# Side-chain replacements in a minibinder against NosL

The target is NosL from Sutterellaceae.

Target sequence: MNSTGHYRRMLCAAGAAGLVLTLTGCSEKSEVPVKPVVLGAHDRCALCGMVITNYEGPKAELFLKGVAEPVKFCSGRDAFTFALQPENARRLTGFFVQSADTDPKAPVTAESFLDARKAFFVVGGRFEGVMGAEPAAFADKTAAEKFIQAWGGRIVRFEEVTLEAL

Starting binder sequence: VRRIFERFLRRFRREFPRVFSRRLERELRRRFERLRGFFHPGEEESEEEEEEVRHFFQNQLLFLALKRKDPALLEAQRAFAQ

The two are predicted to dock like this:
């Protein structure tokens, strides 16, 4: 009786202190580096539901807070459509997109993705992906400028990509 | 694939007449024709073909509703997707 009651009070006190430590520890442990995964033959777009690898064009993968597996998309347009929704925007921990100059015949590997938050995007031009007008992503501004010469549009950064721009 | 698309258009128009406009219909048709080449060939109504067209139809409705900031269309799209 005494040891059980004392143990419970110690657990409650340790629980409160452990809660603080747990929140701190869990937060630190939860911040694992994320990287995109290889797209499999049966992976479906989270927005449109179509089998991603059946279609050409840039692909995308998002990571959400508390979800280990990426959310996969057939296009940057669909990925931004998903990410710009308030319920998803506040949970977003990673956003990866294939560059528009990616060889469409090359395998989709982790190395073929850009960090969208660091990328340059061309919007408002003639470039289209599988679902329509596509925000064309590039690792550097010079590549985006060359792309505009062929396809038109304007360069924006990640935070400037809006549904209105698509 | 066209017959299936037309059925989804007709069904959406019937279920949500207040949000279904000639402008919306023209836009959905334009997007379908642009992307039709990515669907399975032929006009057969397989379960796989129907699922593919349904996903396309629902996705375009969602995108247009969000881009246009049209809450009535968004509510209709969400109800239609059930």
């Amino acid at each position: 009786m005494n040891s059980t009651g004392h143990y419970r009070r110690m657990l409650c006190a340790a629980g409160a202190a452990g809660l603080v430590l747990t929140l701190t520890g869990c937060s630190e442990k939860s911040e694992v580096p994320v990287k995109p995964v290889v797209l499999g033959a049966h992976d479906r777009c989270a927005l449109c539901g179509m089998v991603i690898t059946n279609y050409e064009g840039p692909k995308a993968e998002l990571f959400l807070k508390g979800v280990a597996e990426p959310v996969k998309f057939c296009s940057g347009r669909d990925a931004f459509t998903f990410a710009l929704q308030p319920e998803n925007a506040r949970r977003l921990t990673g956003f990866f997109v294939q560059s528009a100059d990616t060889d469409p015949k090359a395998p989709v590997t982790a190395e073929s993705f850009l960090d969208a938050r660091k990328a340059f995007f061309v919007v408002g031009g003639r470039f289209e992906g599988v679902m329509g007008a596509e925000p064309a992503a590039f690792a550097d501004k010079t590549a985006a400028e060359k792309f505009i010469q062929a396809w038109g549009g304007r360069i924006v950064r990640f935070e400037e990509v809006t549904l209105e721009a698509l | 694939v066209r017959r299936i698309f037309e059925r989804f258009l007709r069904r959406f128009r019937r279920e949500f007449p207040r949000v279904f406009s000639r402008r919306l219909e023209r836009e959905l048709r334009r997007r379908f024709e642009r992307l039709r080449g990515f669907f399975h060939p032929g006009e057969e109504e397989s379960e796989e073909e129907e699922e593919e067209v349904r996903h396309f139809f629902q996705n375009q409705l969602l995108f247009l509703a969000l881009k246009r900031k049209d809450p009535a269309l968004l509510e209709a799209q969400r109800a239609f997707a059930q």

All structures here are computer models, and every statement about binding is a prediction drawn from them, not a measurement.

## K67E

Replacing Lys67, in the binder's helix 3, with glutamate makes predicted affinity fall sharply. The lysine rests against target Leu163 and hydrogen-bonds to the backbone of Leu166. Glutamate reverses the charge and cannot donate that bond, a plausible cause, though the mutant cannot be placed reliably on the target. The starting design remains the running best.

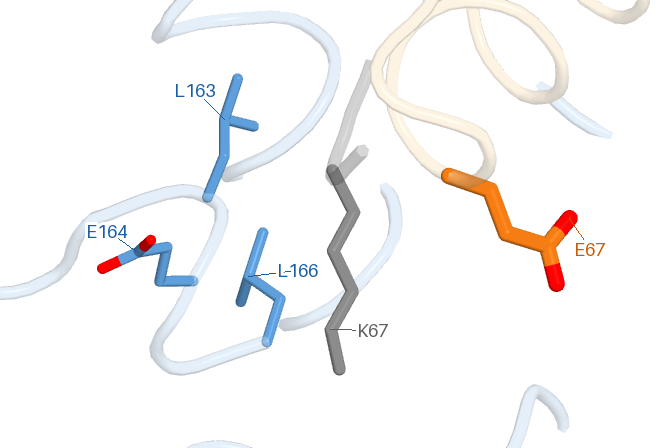
K67E beside target Leu163, Glu164 and Leu166, with the old side chain gray, the new one orange and target residues blue. The close-ups each come from a single predicted structure, whose polar contacts are dashed; only those that persist from model to model count as bonds in the text.

## F63D

With aspartate in place of Phe63 in helix 3, predicted affinity drops steeply. The ring lies against target Arg77 and Leu166, and a short, charged side chain probably cannot cover that surface. Again the mutant has no dependable bound model, and Phe63 stays.

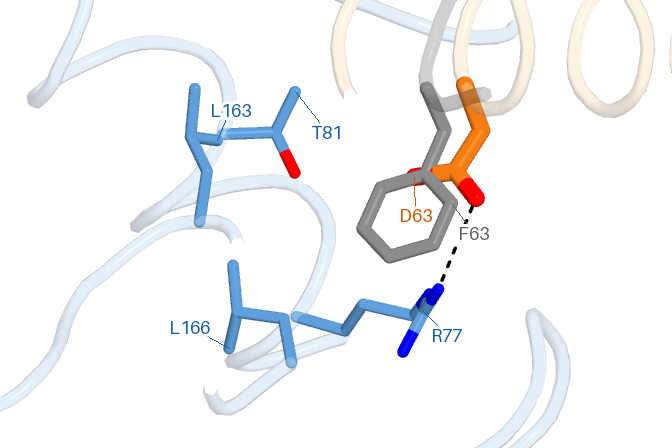
F63D with target Arg77, Thr81, Leu163 and Leu166.

## E52Q

Changing Glu52 in helix 3 to glutamine leaves predicted affinity about level. The hydrogen bond to target Tyr55 dwindles to a faint contact, and binder Arg34 and Phe38 shift their contacts. A neutral polar group of similar shape appears adequate here, but the replacement is not adopted.

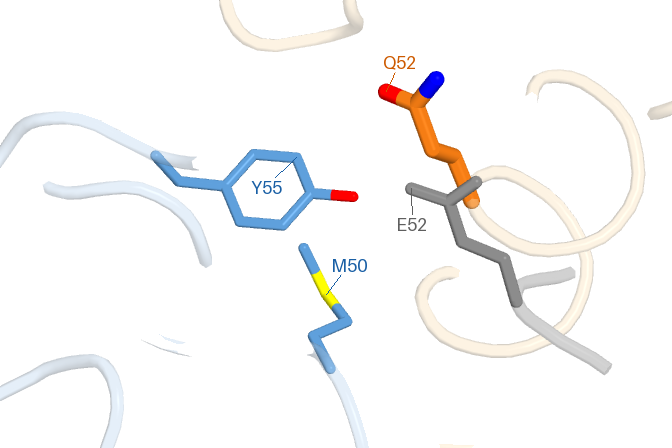
E52Q near target Met50 and Tyr55.

## L35F

Phenylalanine at position 35 in helix 2 brings a large rise in predicted affinity. Leucine only grazes target Val130, Met131 and Gly132, whereas the ring settles against Met50, Tyr55 and Val130, probably filling a hydrophobic space left underused. Binder Glu52 also gains a salt bridge to target Arg44. This mutant becomes the running best.

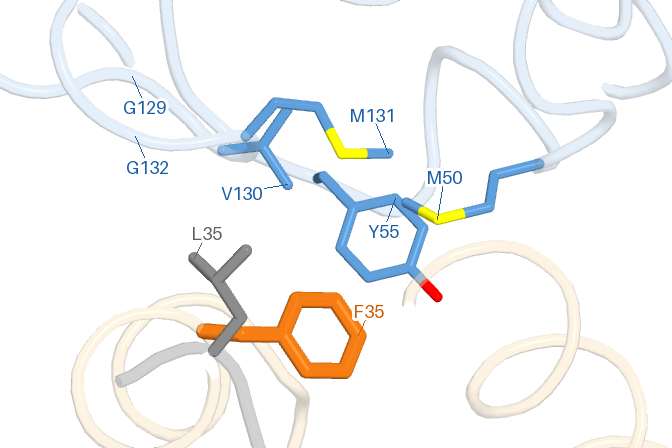
L35F among target Met50, Tyr55 and Gly129 through Gly132.

## H55N

Predicted affinity holds steady when asparagine replaces the binder's His55 in helix 3. Histidine hydrogen-bonds to the backbone of target Cys48 and contacts Cys48, Gly49 and Met50; asparagine keeps only the contact with Cys48. The salt bridge from binder Glu52 also disappears, suggesting that these interactions are dispensable. The running best retains histidine.

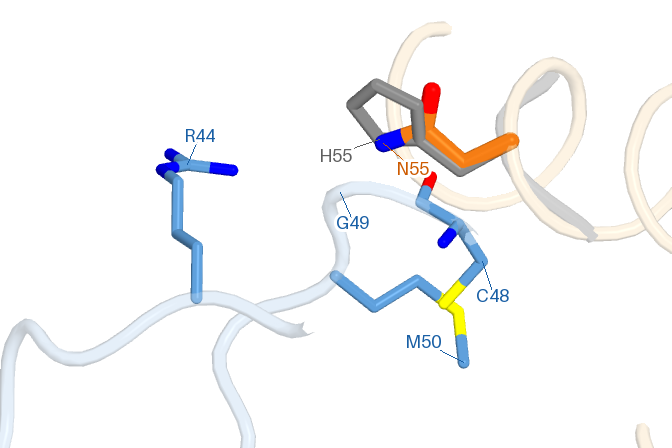
H55N with target Arg44, Cys48, Gly49 and Met50.

## E52M

Methionine at position 52 lowers predicted affinity greatly. In the running best, Glu52 pairs with target Arg44, hydrogen-bonds to Tyr55 and touches Met50. Methionine preserves only the Met50 contact, and binder Phe35 loses Tyr55 as well. H55N lost the salt bridge harmlessly, so that alone is an unlikely cause. The site may need a polar group, although glutamine was tolerated before Phe35 was present. Glu52 stays.

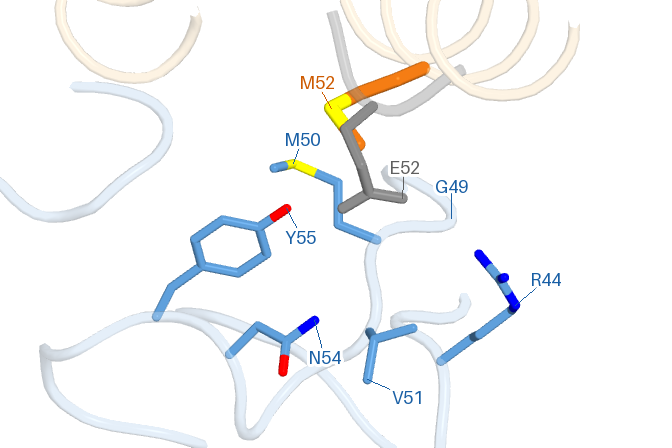
E52M with target Arg44, Gly49, Met50, Val51, Asn54 and Tyr55.

## F63M

Exchanging Phe63 for methionine causes a large fall in predicted affinity. The ring spans target Arg77, Leu163 and Leu166 in the running best, while methionine meets Arg77 and Thr81 and misses both leucines. Binder Gln60 also loses its hydrogen bond to Arg77, and Lys67 its contact with Leu163. A flexible hydrophobic chain seems a poor substitute for the ring, and it is rejected.

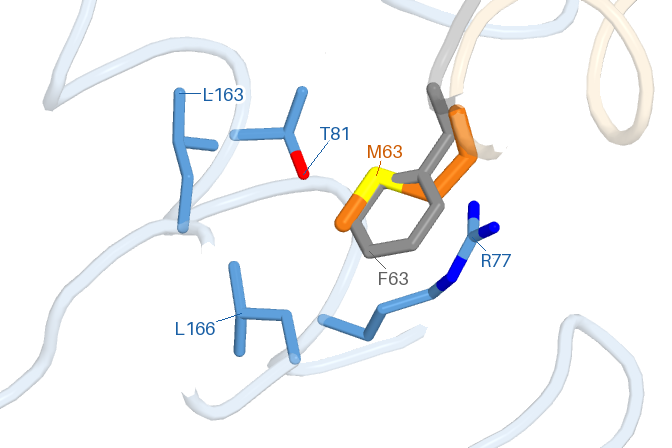
F63M with target Arg77, Thr81, Leu163 and Leu166.

## F63L

With leucine at position 63, predicted affinity falls a long way. Leucine reaches target Arg77 and Leu166 but not Leu163, and binder Phe35 and Phe38 lose contacts farther off. Taken with aspartate and methionine, this suggests that the broad, flat ring helps seat the whole binder. Phenylalanine is kept.

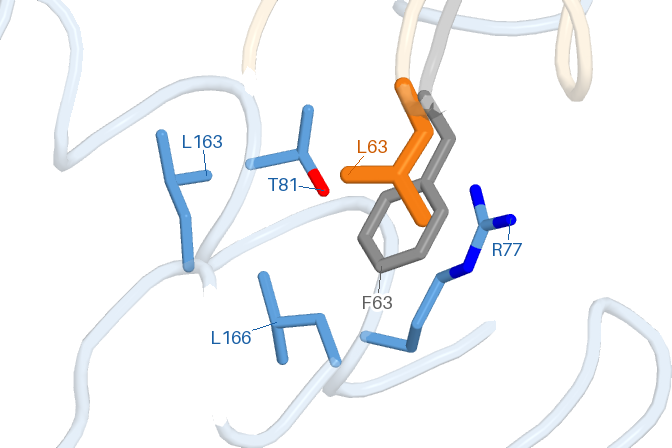
F63L with target Arg77, Thr81, Leu163 and Leu166.

## K67I

Predicted affinity drops heavily when Lys67 becomes isoleucine. The hydrogen bond to the backbone of target Leu166 is gone, and Leu163 is only brushed. Both isoleucine and glutamate lack lysine's reach and its positively charged hydrogen-bond donor, which may explain their shared result. Lys67 remains.

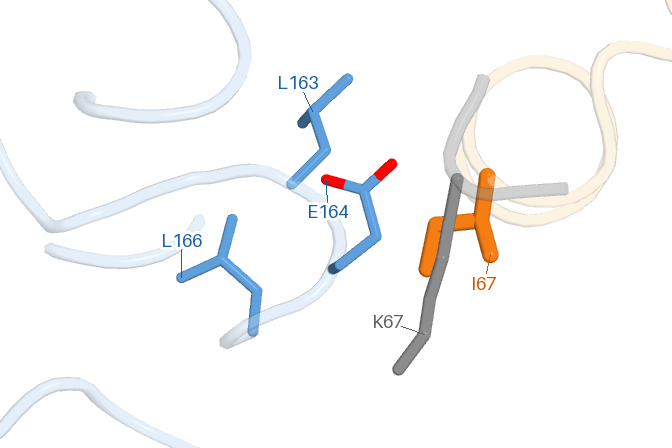
K67I beside target Leu163, Glu164 and Leu166.

## R31A

Trimming Arg31 in helix 2 to alanine has little effect on predicted affinity. The arginine sits near the like charge of target Arg77, while alanine makes no lasting contact. Removing the possible repulsion is apparently not enough to help, so the running best stands.

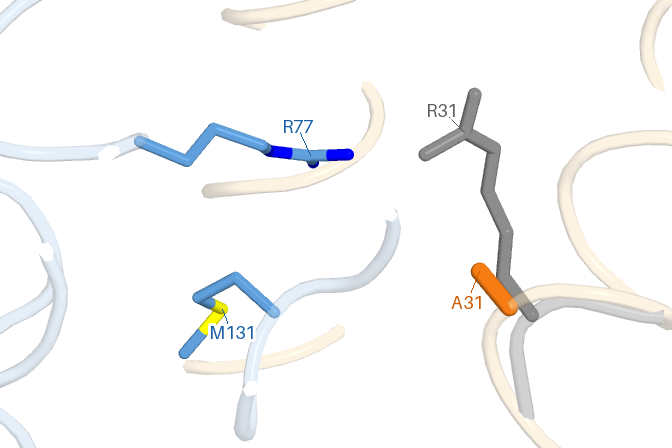
R31A near target Arg77 and Met131.

## F56I

Isoleucine in place of Phe56 in helix 3 makes predicted affinity fall. The side chain trades target Met131 for Met50, while binder Phe35 moves off Met50 and Tyr55 and onto Met131. The smaller, branched residue seems to rearrange the hydrophobic cluster unfavorably, and it is not kept.

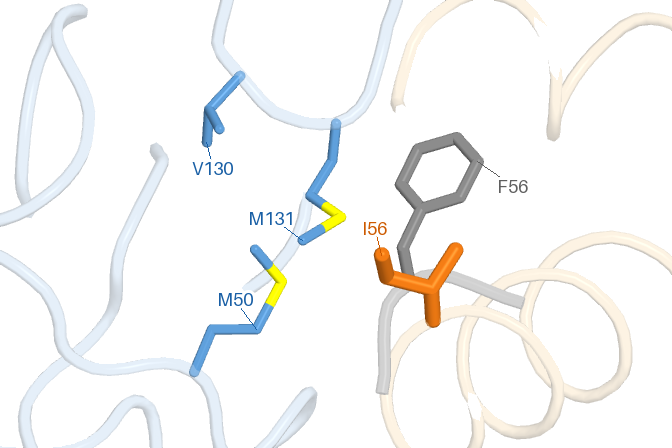
F56I with target Met50, Val130 and Met131.

## L62M

Replacing Leu62 in helix 3 with methionine leaves predicted affinity essentially unchanged. Either residue lies against target Leu47, so this contact appears to accept both hydrophobic shapes. Binder Lys67 loses its contact with target Leu163 at no evident cost. Leucine is retained.

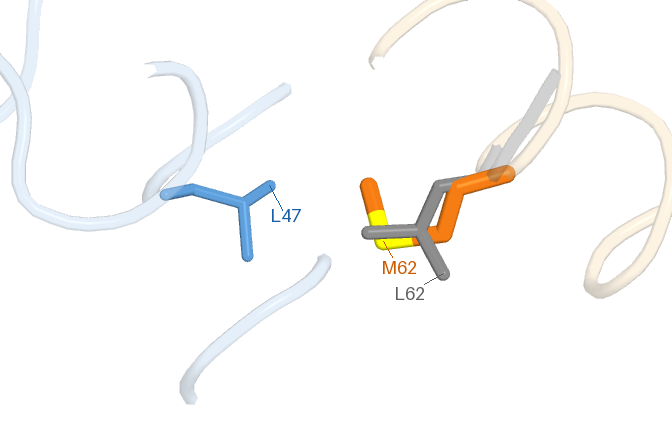
L62M against target Leu47.

## L66E

Glutamate at position 66 in helix 3 produces a steep fall in predicted affinity. Leucine only skims target Thr81, Gln85 and Leu163, whereas glutamate presses against Leu163. Placing a charge on that nonpolar side chain may be costly. Binder Phe35 and His55 also lose contacts, with target Val130 and Met50 respectively. Leu66 stays.

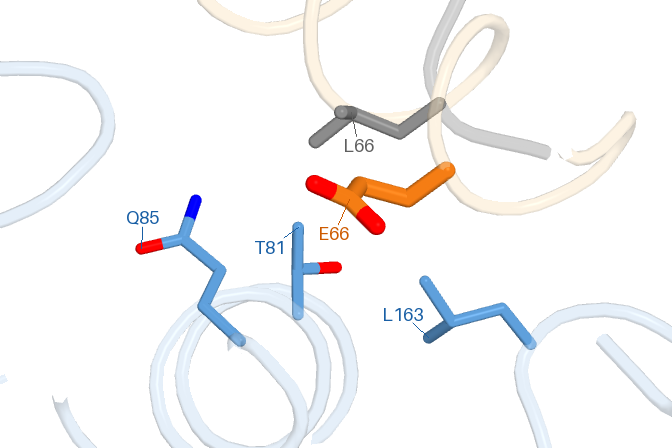
L66E with target Thr81, Gln85 and Leu163.

## F39R

Predicted affinity is much the same after Phe39, in a binder loop, becomes arginine. Its contact with target Tyr55 fades and binder Glu52 loses its salt bridge, while binder His40 gains a contact with target Asn54. The contacts do not show why these changes balance. The replacement is not carried forward.

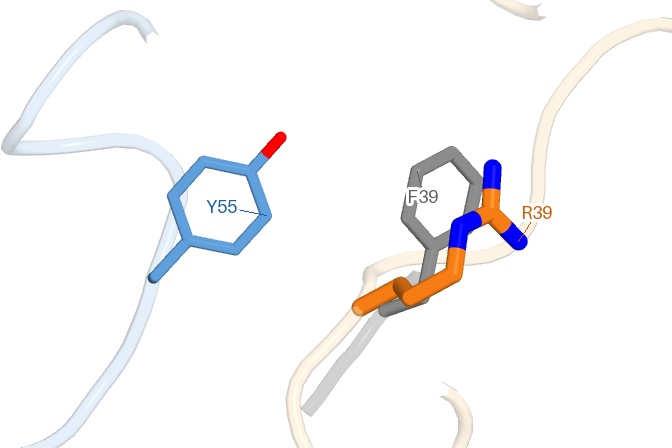
F39R beside target Tyr55.

## R31Y

Tyrosine at position 31 raises predicted affinity. It removes the positive charge near target Arg77 and lays a ring against Gly132. Binder Arg34 gains a hydrogen bond to the backbone of target Glu128, and Phe56 reaches Met50, although Phe35 loses Val130 and Asn59 loses its bond to Arg77. Since alanine removed the charge without benefit, the gain probably comes from the ring and the adjustments around it. This mutant becomes the running best.

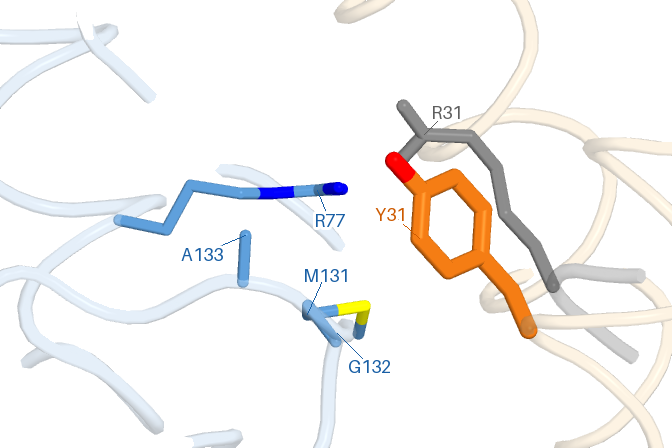
R31Y with target Arg77, Met131, Gly132 and Ala133.

## The R31Y/L35F design

The best design overall is R31Y/L35F, with a confidently modeled interface and a predicted affinity far above that of the starting binder.

Final binder sequence: VRRIFERFLRRFRREFPRVFSRRLERELRRYFERFRGFFHPGEEESEEEEEEVRHFFQNQLLFLALKRKDPALLEAQRAFAQ

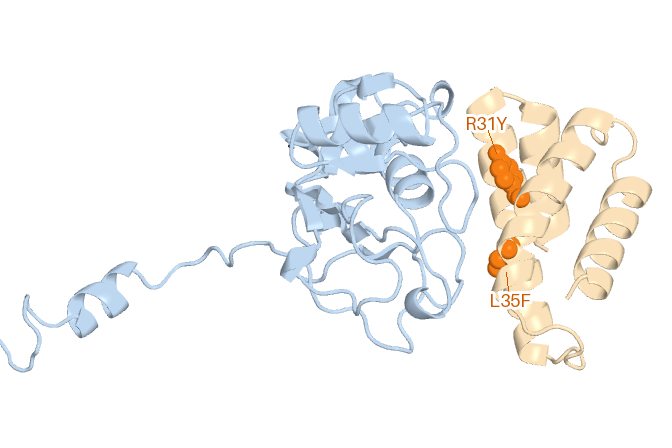
The whole final complex, with the target pale blue, the binder pale orange and the side chains that differ from the start as orange spheres.

## What NosL wants from a binder

The predictions favor aromatic side chains in two regions. In the first, binder Phe35 meets target Met50 and Tyr55, Phe56 meets Met50 and Met131, and Tyr31 covers Gly132. Glu52 borders this cluster with polar bonds to target Arg44 and Tyr55. In the second, binder Phe63 lies against target Arg77 and Leu166, supported by a nonpolar Leu66 at Leu163 and by Lys67, whose long side chain hydrogen-bonds to the Leu166 backbone.

The predictions disfavor smaller, nonaromatic residues at binder positions 35, 56 and 63, negative charge at 63, 66 and 67, isoleucine at 67 and methionine at 52. Positions 39, 55 and 62 each tolerate the replacement tried. Binder Phe38, Asn59 and Gln60 also contact the target, but they are never varied, so their requirements remain unknown.